Nanobody design against a KTSC domain-containing protein

The target is a KTSC domain-containing protein from Agrilactobacillus composti.

Target sequence: MIQLIELKLLSQSGNIVTYEFIVESEQRGQVQYNFESGQYRVEQQTITKYPTSYLVHLIAKLAEFSNLNQFPNSYTIAWY

Starting nanobody, numbered sequentially rather than by an antibody scheme: QVQLVESGGGLVQAGDSLRLSCAASGLNSSRSIMGWFRQAPGREREFVASILRSGEPVYGTDSVKGRFAISRDNAKNTMYLQMNSLKPEDTAVYYCAALSFETGDWHRLYWGQGTQVTVSS

All structures and effects come from comparing predicted complexes, and none is measured.

Round 1 makes G104S and L109M in CDR3 of the starting binder, the first reference. G104 shares a backbone hydrogen bond with target V42, and L109 rests on target helix residues V56, I59 and A60. Predicted affinity falls sharply, and the reference stays. The variant cannot be placed reliably. This pose may need glycine's flexibility at 104, but the changes are not separated.

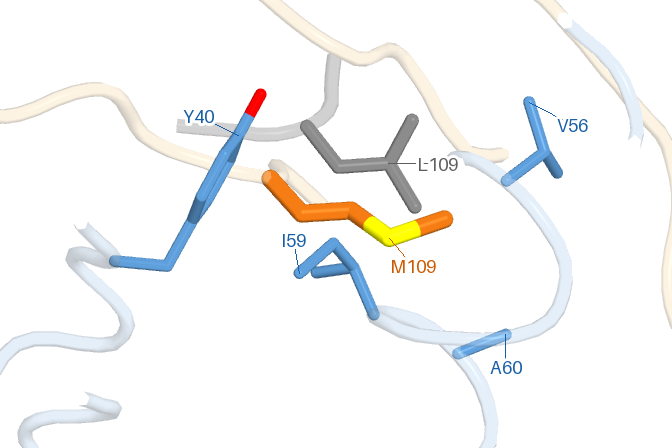
L109M beside target Y40, V56, I59 and A60, with the old side chain gray, the new one orange and target residues blue. These views use one predicted model apiece and draw its polar contacts as dashes; a bond that most other predictions lack is treated as absent in the text.

Round 2 makes I51V in CDR2 and F101Y in CDR3. I51 grazes target T52, and F101 lies against target T48 and L55. The pair leaves predicted binding about unchanged and is not kept. V51 has no lasting contact, while Y101 keeps the same partners, suggesting room for the added hydroxyl.

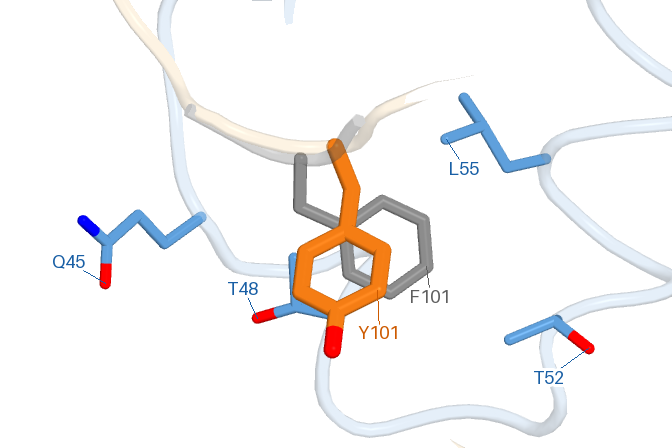
F101Y with target Q45, T48, T52 and L55.

Round 3 makes R53F, L99N, R108L and L109R. Binder R53 has no regular partner, L99 and L109 cover the target helix from L55 to A60, and R108 touches target Q39 and hydrogen-bonds to the S37 backbone. The variant is predicted to be far less able to bind and is dropped. No reliable pose emerges. Polar side chains facing a nonpolar patch are a plausible cause.

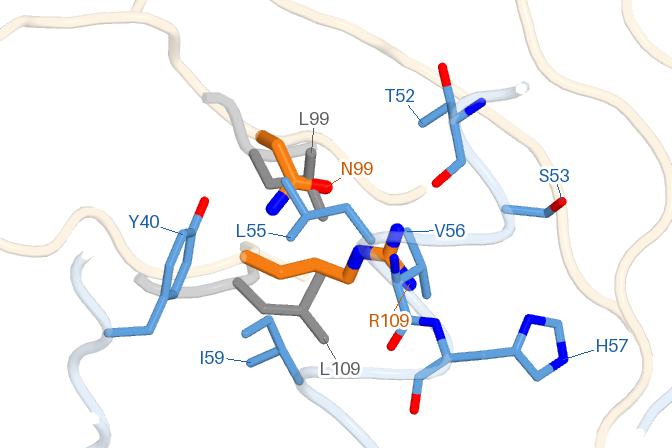
L109R and L99N laid onto the earlier pose, near target Y40, L55, V56 and I59.

Round 4 makes S50T and G104A. S50 in CDR2 lightly contacts target T52 and S53, and G104 pairs with the target V42 backbone. The binder is expected to grip far worse, so neither change is kept. Its placement is again uncertain. Losing G104 is common to this round and round 1, though threonine's extra methyl could also crowd the helix.

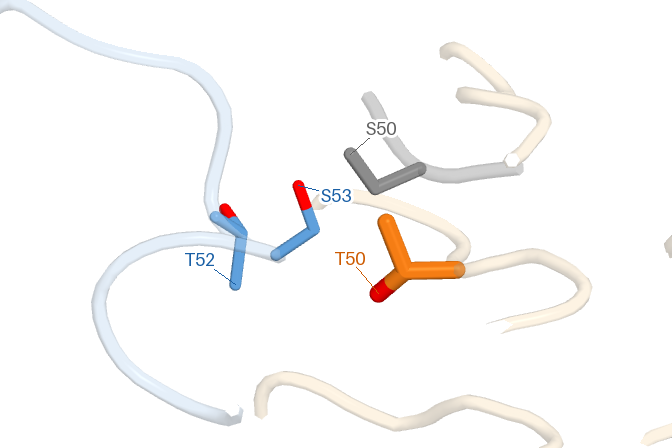
S50T beside target T52 and S53.

Round 5 makes I33M, D105N, R108Q and L109A. I33 in CDR1 touches target T52, D105 skims target Y40 and R41, R108 reaches target S37 and Q39, and L109 sits on the helix. The binder is predicted to attach less firmly, and the reference stays. M33 adds target V56, N105 remains peripheral, and Q108 hydrogen-bonds to the target backbone at S37 and G38. A109 meets target Y40 but leaves the helix, a loss that may outweigh a new salt bridge from binder E44 to target K61.

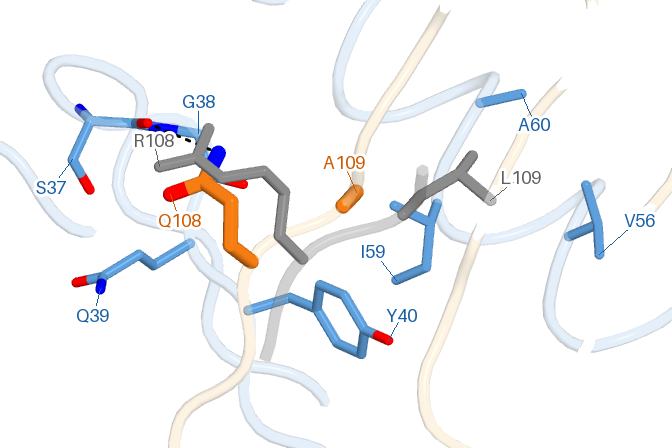
R108Q and L109A with target S37 to Y40, V56, I59 and A60.

Round 6 makes S50K and L52G in CDR2. S50 sits lightly against target T52 and S53, and L52 rests on target P51. With both in place, predicted binding falls, and they are dropped. K50 hydrogen-bonds to target T52, but G52 gives up the proline contact. Lost packing or lysine's bulk could be responsible.

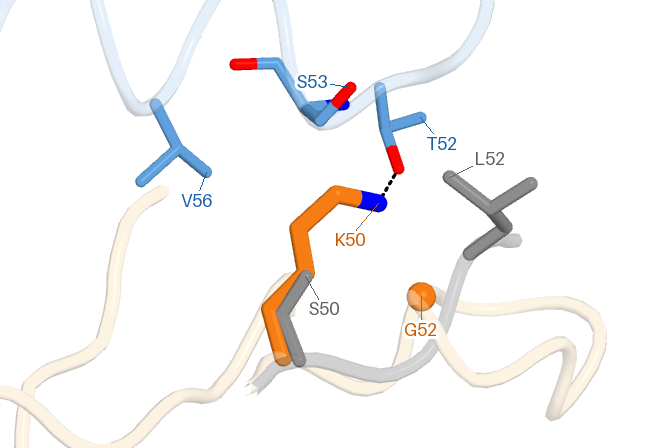
S50K and L52G near target T52, S53 and V56, with the old binder laid onto the new pose.

Round 7 makes S100Q and F101Q. The S100 backbone hydrogen-bonds to target Y40, and F101 contacts target T48 and L55. Predicted affinity rises, and this becomes the reference. Neither glutamine holds a steady contact, but the pose shifts: binder F37 gains target H57, L99 gains target Y40, and E102 gains target Q39. The benefit seems to come from reseating the binder.

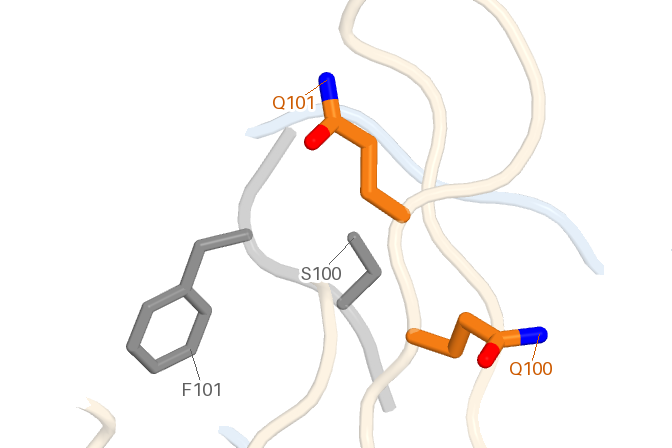
F101Q and S100Q, with the old binder laid onto the new pose and no target residue close enough to draw.

Round 8 makes H107G and L109M. H107 lies against target Y40 and pairs with its backbone, while L109 covers target V56, I59 and A60. The changes greatly weaken predicted binding and are dropped. G107 keeps only the backbone bond. In a shifted pose, M109 leaves the helix for a backbone bond with target G38, and binder W106 loses target I16 and Q32. The reduced packing may explain the result.

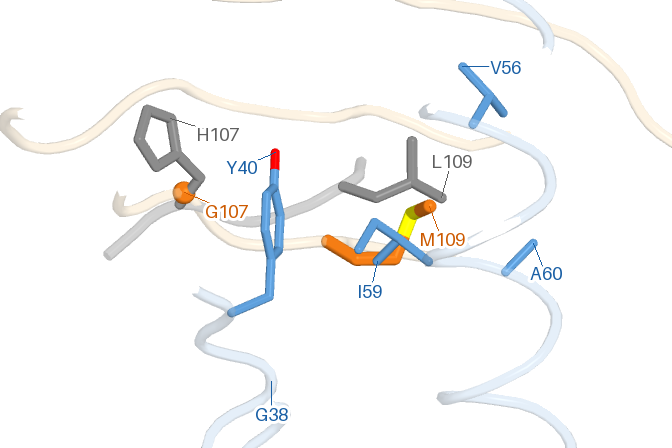
L109M and H107G with target G38, Y40, V56, I59 and A60.

Round 9 makes V58G and H107G. V58 in CDR2 just reaches target P51, and H107 contacts target Y40. The variant is predicted to be much less able to bind, so the reference stays. G58 loses contact, G107 retains its backbone bond, and binder E102 loses target Q39. Together with round 8, this suggests that removing histidine is costly in this reference, though it is never removed alone.

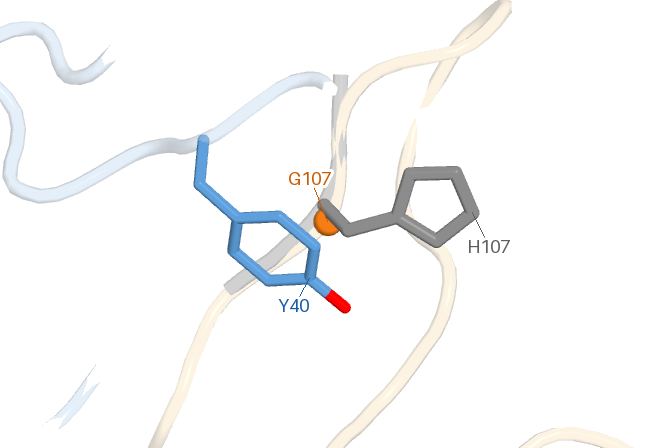
H107G beside target Y40.

Round 10 makes L52S and Q101F. L52 now only brushes target T52, and Q101 has no stable partner. The modelled grip is worse, and the pair is dropped. S52 stays marginal, while F101 settles among target V42, Q45, I47, T48 and L55. The pose shifts and binder G104 regains its bond to target V42, so the ring may pull the loop toward its earlier, less favorable arrangement.

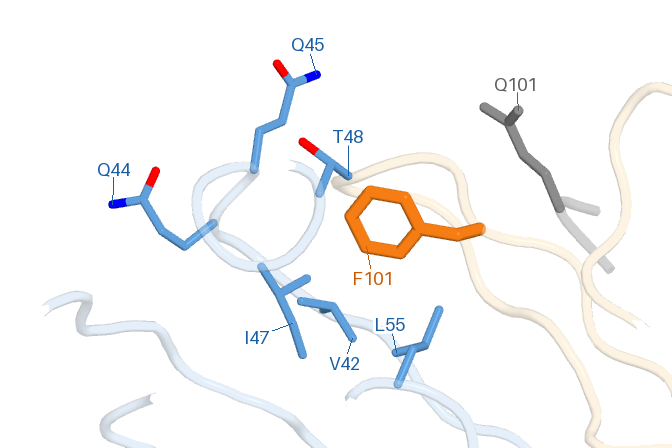
Q101F among target V42, Q45, I47, T48 and L55, with the old binder laid onto the new pose.

Round 11 makes L99F and E102D in CDR3. L99 touches target Y40, L55 and V56, and E102 touches target Q39. Carrying both, the binder is expected to attach far less firmly, and the reference stays. F99 adds target I59 and D102 hydrogen-bonds to target Q39, but binder L109 and W111 both lose target V56. The larger ring may wedge its neighbors off the helix.

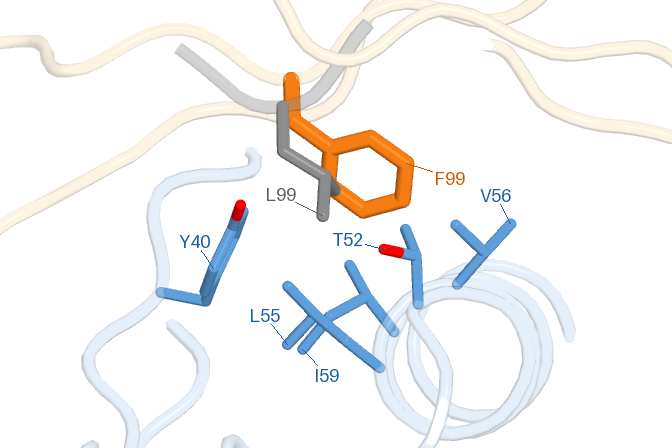
L99F with target Y40, T52, L55, V56 and I59.

Round 12 makes L52S, G104T, H107G and L109M. L52 grazes target T52, G104 has no steady partner in this pose, H107 contacts target Y40, and L109 covers target V56, I59 and A60. With these in place, predicted binding rises, and all four enter the reference. S52 remains marginal, T104 is free, G107 keeps the backbone bond, and M109 holds target I59 and A60. Binder F47 gains target V56 and H57, and S50 hydrogen-bonds to the target S53 backbone. Three of these changes appeared in losing variants, so their value probably depends on context.

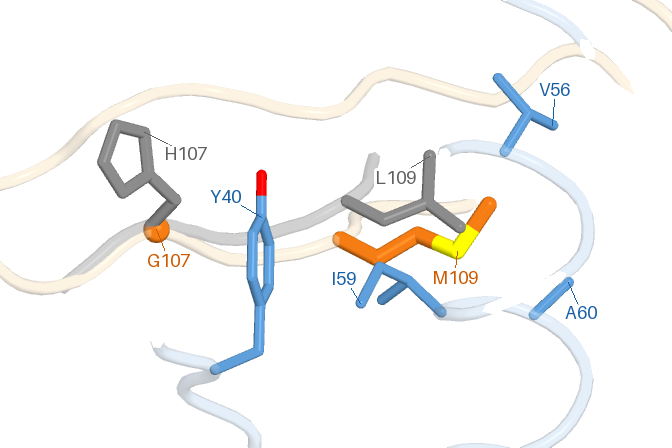
L109M and H107G with target Y40, V56, I59 and A60.

Round 13 makes S52N, L99H, G107S and R108Y. S52 skims target T52, L99 contacts target Y40, L55, V56 and I59, and G107 and R108 bond to the target backbone at Y40 and S37, respectively. Predicted affinity falls steeply, and nothing is kept. There is no dependable pose to interpret, but polar histidine may fit poorly in leucine's hydrophobic site.

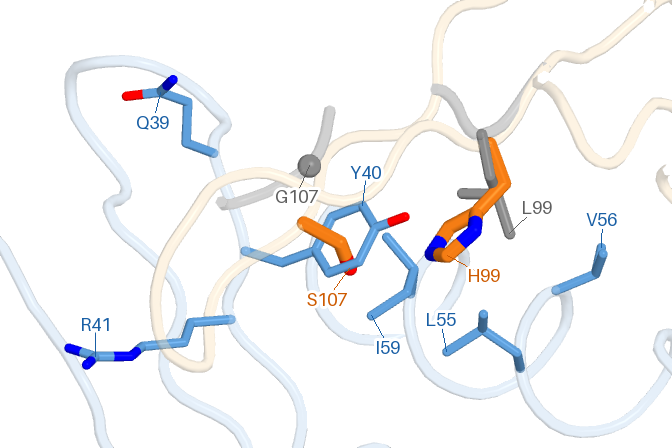
L99H and G107S laid onto the earlier pose, near target Q39 to R41, L55, V56 and I59.

Round 14 makes V58H and W106I. V58 rests on target P51 and S53, and W106 spans target strand residues Q32, Q39, Y40 and R41. The pair leaves predicted binding essentially unchanged, and the reference stays. H58 keeps the same partners, while I106 retains only target Q39 and R41. A new backbone bond from binder D105 to target V42 may help offset the smaller footprint.

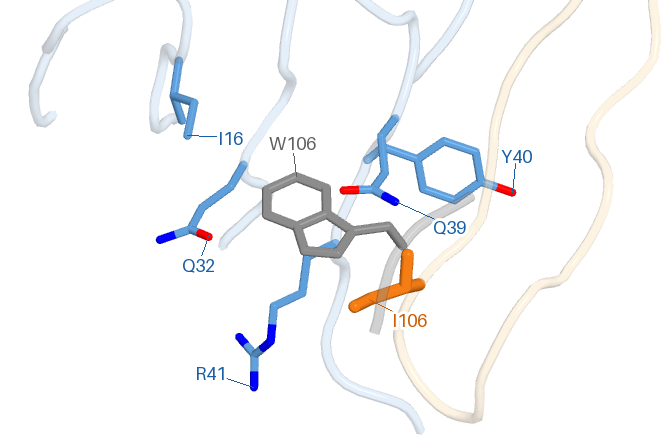
W106I with target I16, Q32, Q39, Y40 and R41.

Round 15 makes I51Y and D105E. I51 has slight contact with target T52, and D105 forms a salt bridge with target R41. The variant is predicted to be far less able to bind and is dropped. Both new residues keep those contacts, but binder S50 loses its hydrogen bonds to target T52 and S53, and F47 loses target S53. Bulky tyrosine may disturb neighboring S50, although D105E could contribute.

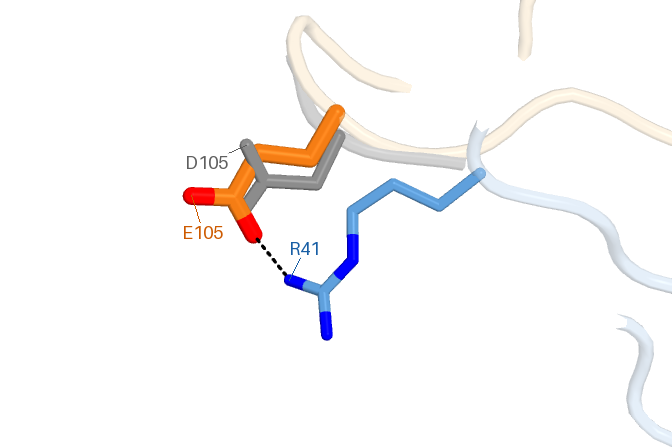
D105E beside target R41.

Round 16 makes I51T and S52H, both at positions that only brush target T52. The binder is expected to grip worse, and the reference stays. T51 remains marginal, and H52 makes fuller contact with target T52. These contacts do not explain the decline.

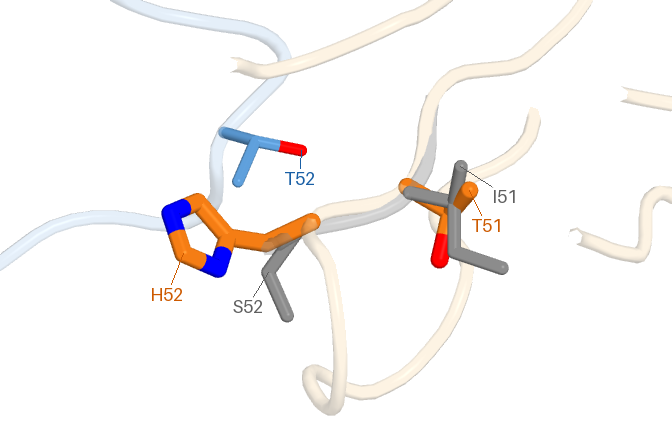
S52H and I51T beside target T52.

Round 17 makes S29F in CDR1 and Q100A in CDR3. S29 has no regular target contact, and Q100 grazes target Y40. Carrying both, the binder is predicted to attach more firmly and becomes the reference. Neither new residue steadily touches the target, while binder L99 loses target Y40 and R108 loses its bond to target S37. The gain is not explained by contacts and may reflect loop shape.

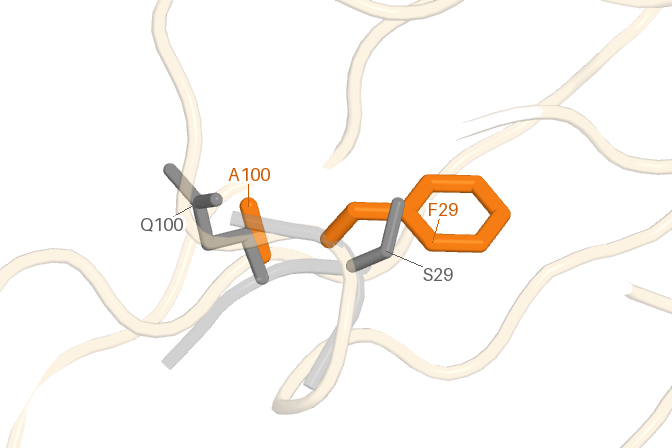
Q100A and S29F, with no target residue close enough to draw.

Round 18 makes V58I, E102Q, W106Y and G107D. V58 touches target P51 and S53, E102 skims target Q39, W106 spans the target strands, and G107 pairs with target Y40. With these in place, predicted binding falls sharply, and the reference stays. I58 keeps its partners and Q102 hydrogen-bonds to target Q39, but Y106 loses target Q32 and Y40. D107 keeps the backbone bond and presses against target Y40. Since round 14 tolerates similar losses at 106, the added charge is a likelier cause, though it is not isolated.

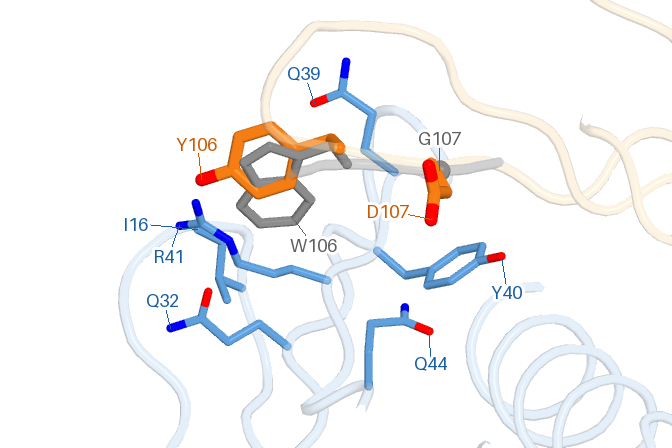
W106Y and G107D with target I16, Q32, Q39, Y40, R41 and Q44.

The best design comes from round 17 and is predicted to bind far better than the start, with a confidently modelled interface. It carries S29F, L52S, S100A, F101Q, G104T, H107G and L109M.

Final sequence: QVQLVESGGGLVQAGDSLRLSCAASGLNFSRSIMGWFRQAPGREREFVASISRSGEPVYGTDSVKGRFAISRDNAKNTMYLQMNSLKPEDTAVYYCAALAQETTDWGRMYWGQGTQVTVSS

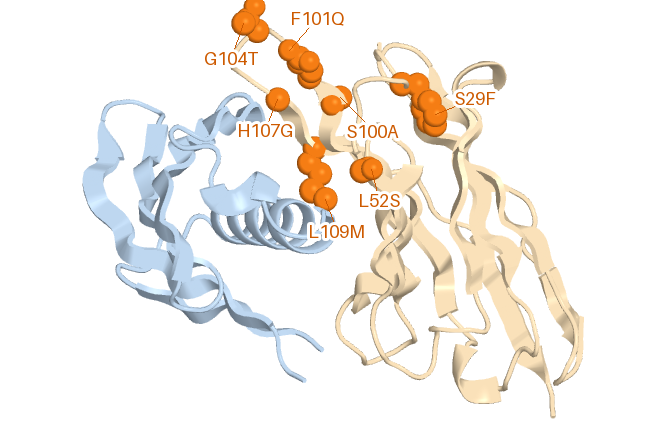
The final complex, with the target pale blue, the binder pale orange and side chains that differ from the start as orange spheres.

The predictions favor a binder that covers the target helix with nonpolar side chains. Framework F37 and F47 meet target V56, L99 covers target L55, V56 and I59, and leucine or methionine at 109 reaches target I59 and A60. Near target P51 to S53, they favor packing from binder I33 and V58 and a small hydrogen-bonding serine at 50.

Along the target strands, they favor a backbone bond from binder 107 to target Y40, with histidine or glycine depending on the surrounding sequence. Binder D105 sits beside target R41, and 106 suits a hydrophobic residue, either tryptophan or, alongside V58H, isoleucine.

They disfavor polar or aromatic replacements for binder L99, alanine or arginine at 109, aspartate at 107, tyrosine or threonine at 51, larger residues at 50, and a return to phenylalanine at 101. Each preference is inferred from grouped changes, and the seating of the whole binder appears to matter more than extra contacts at any one residue.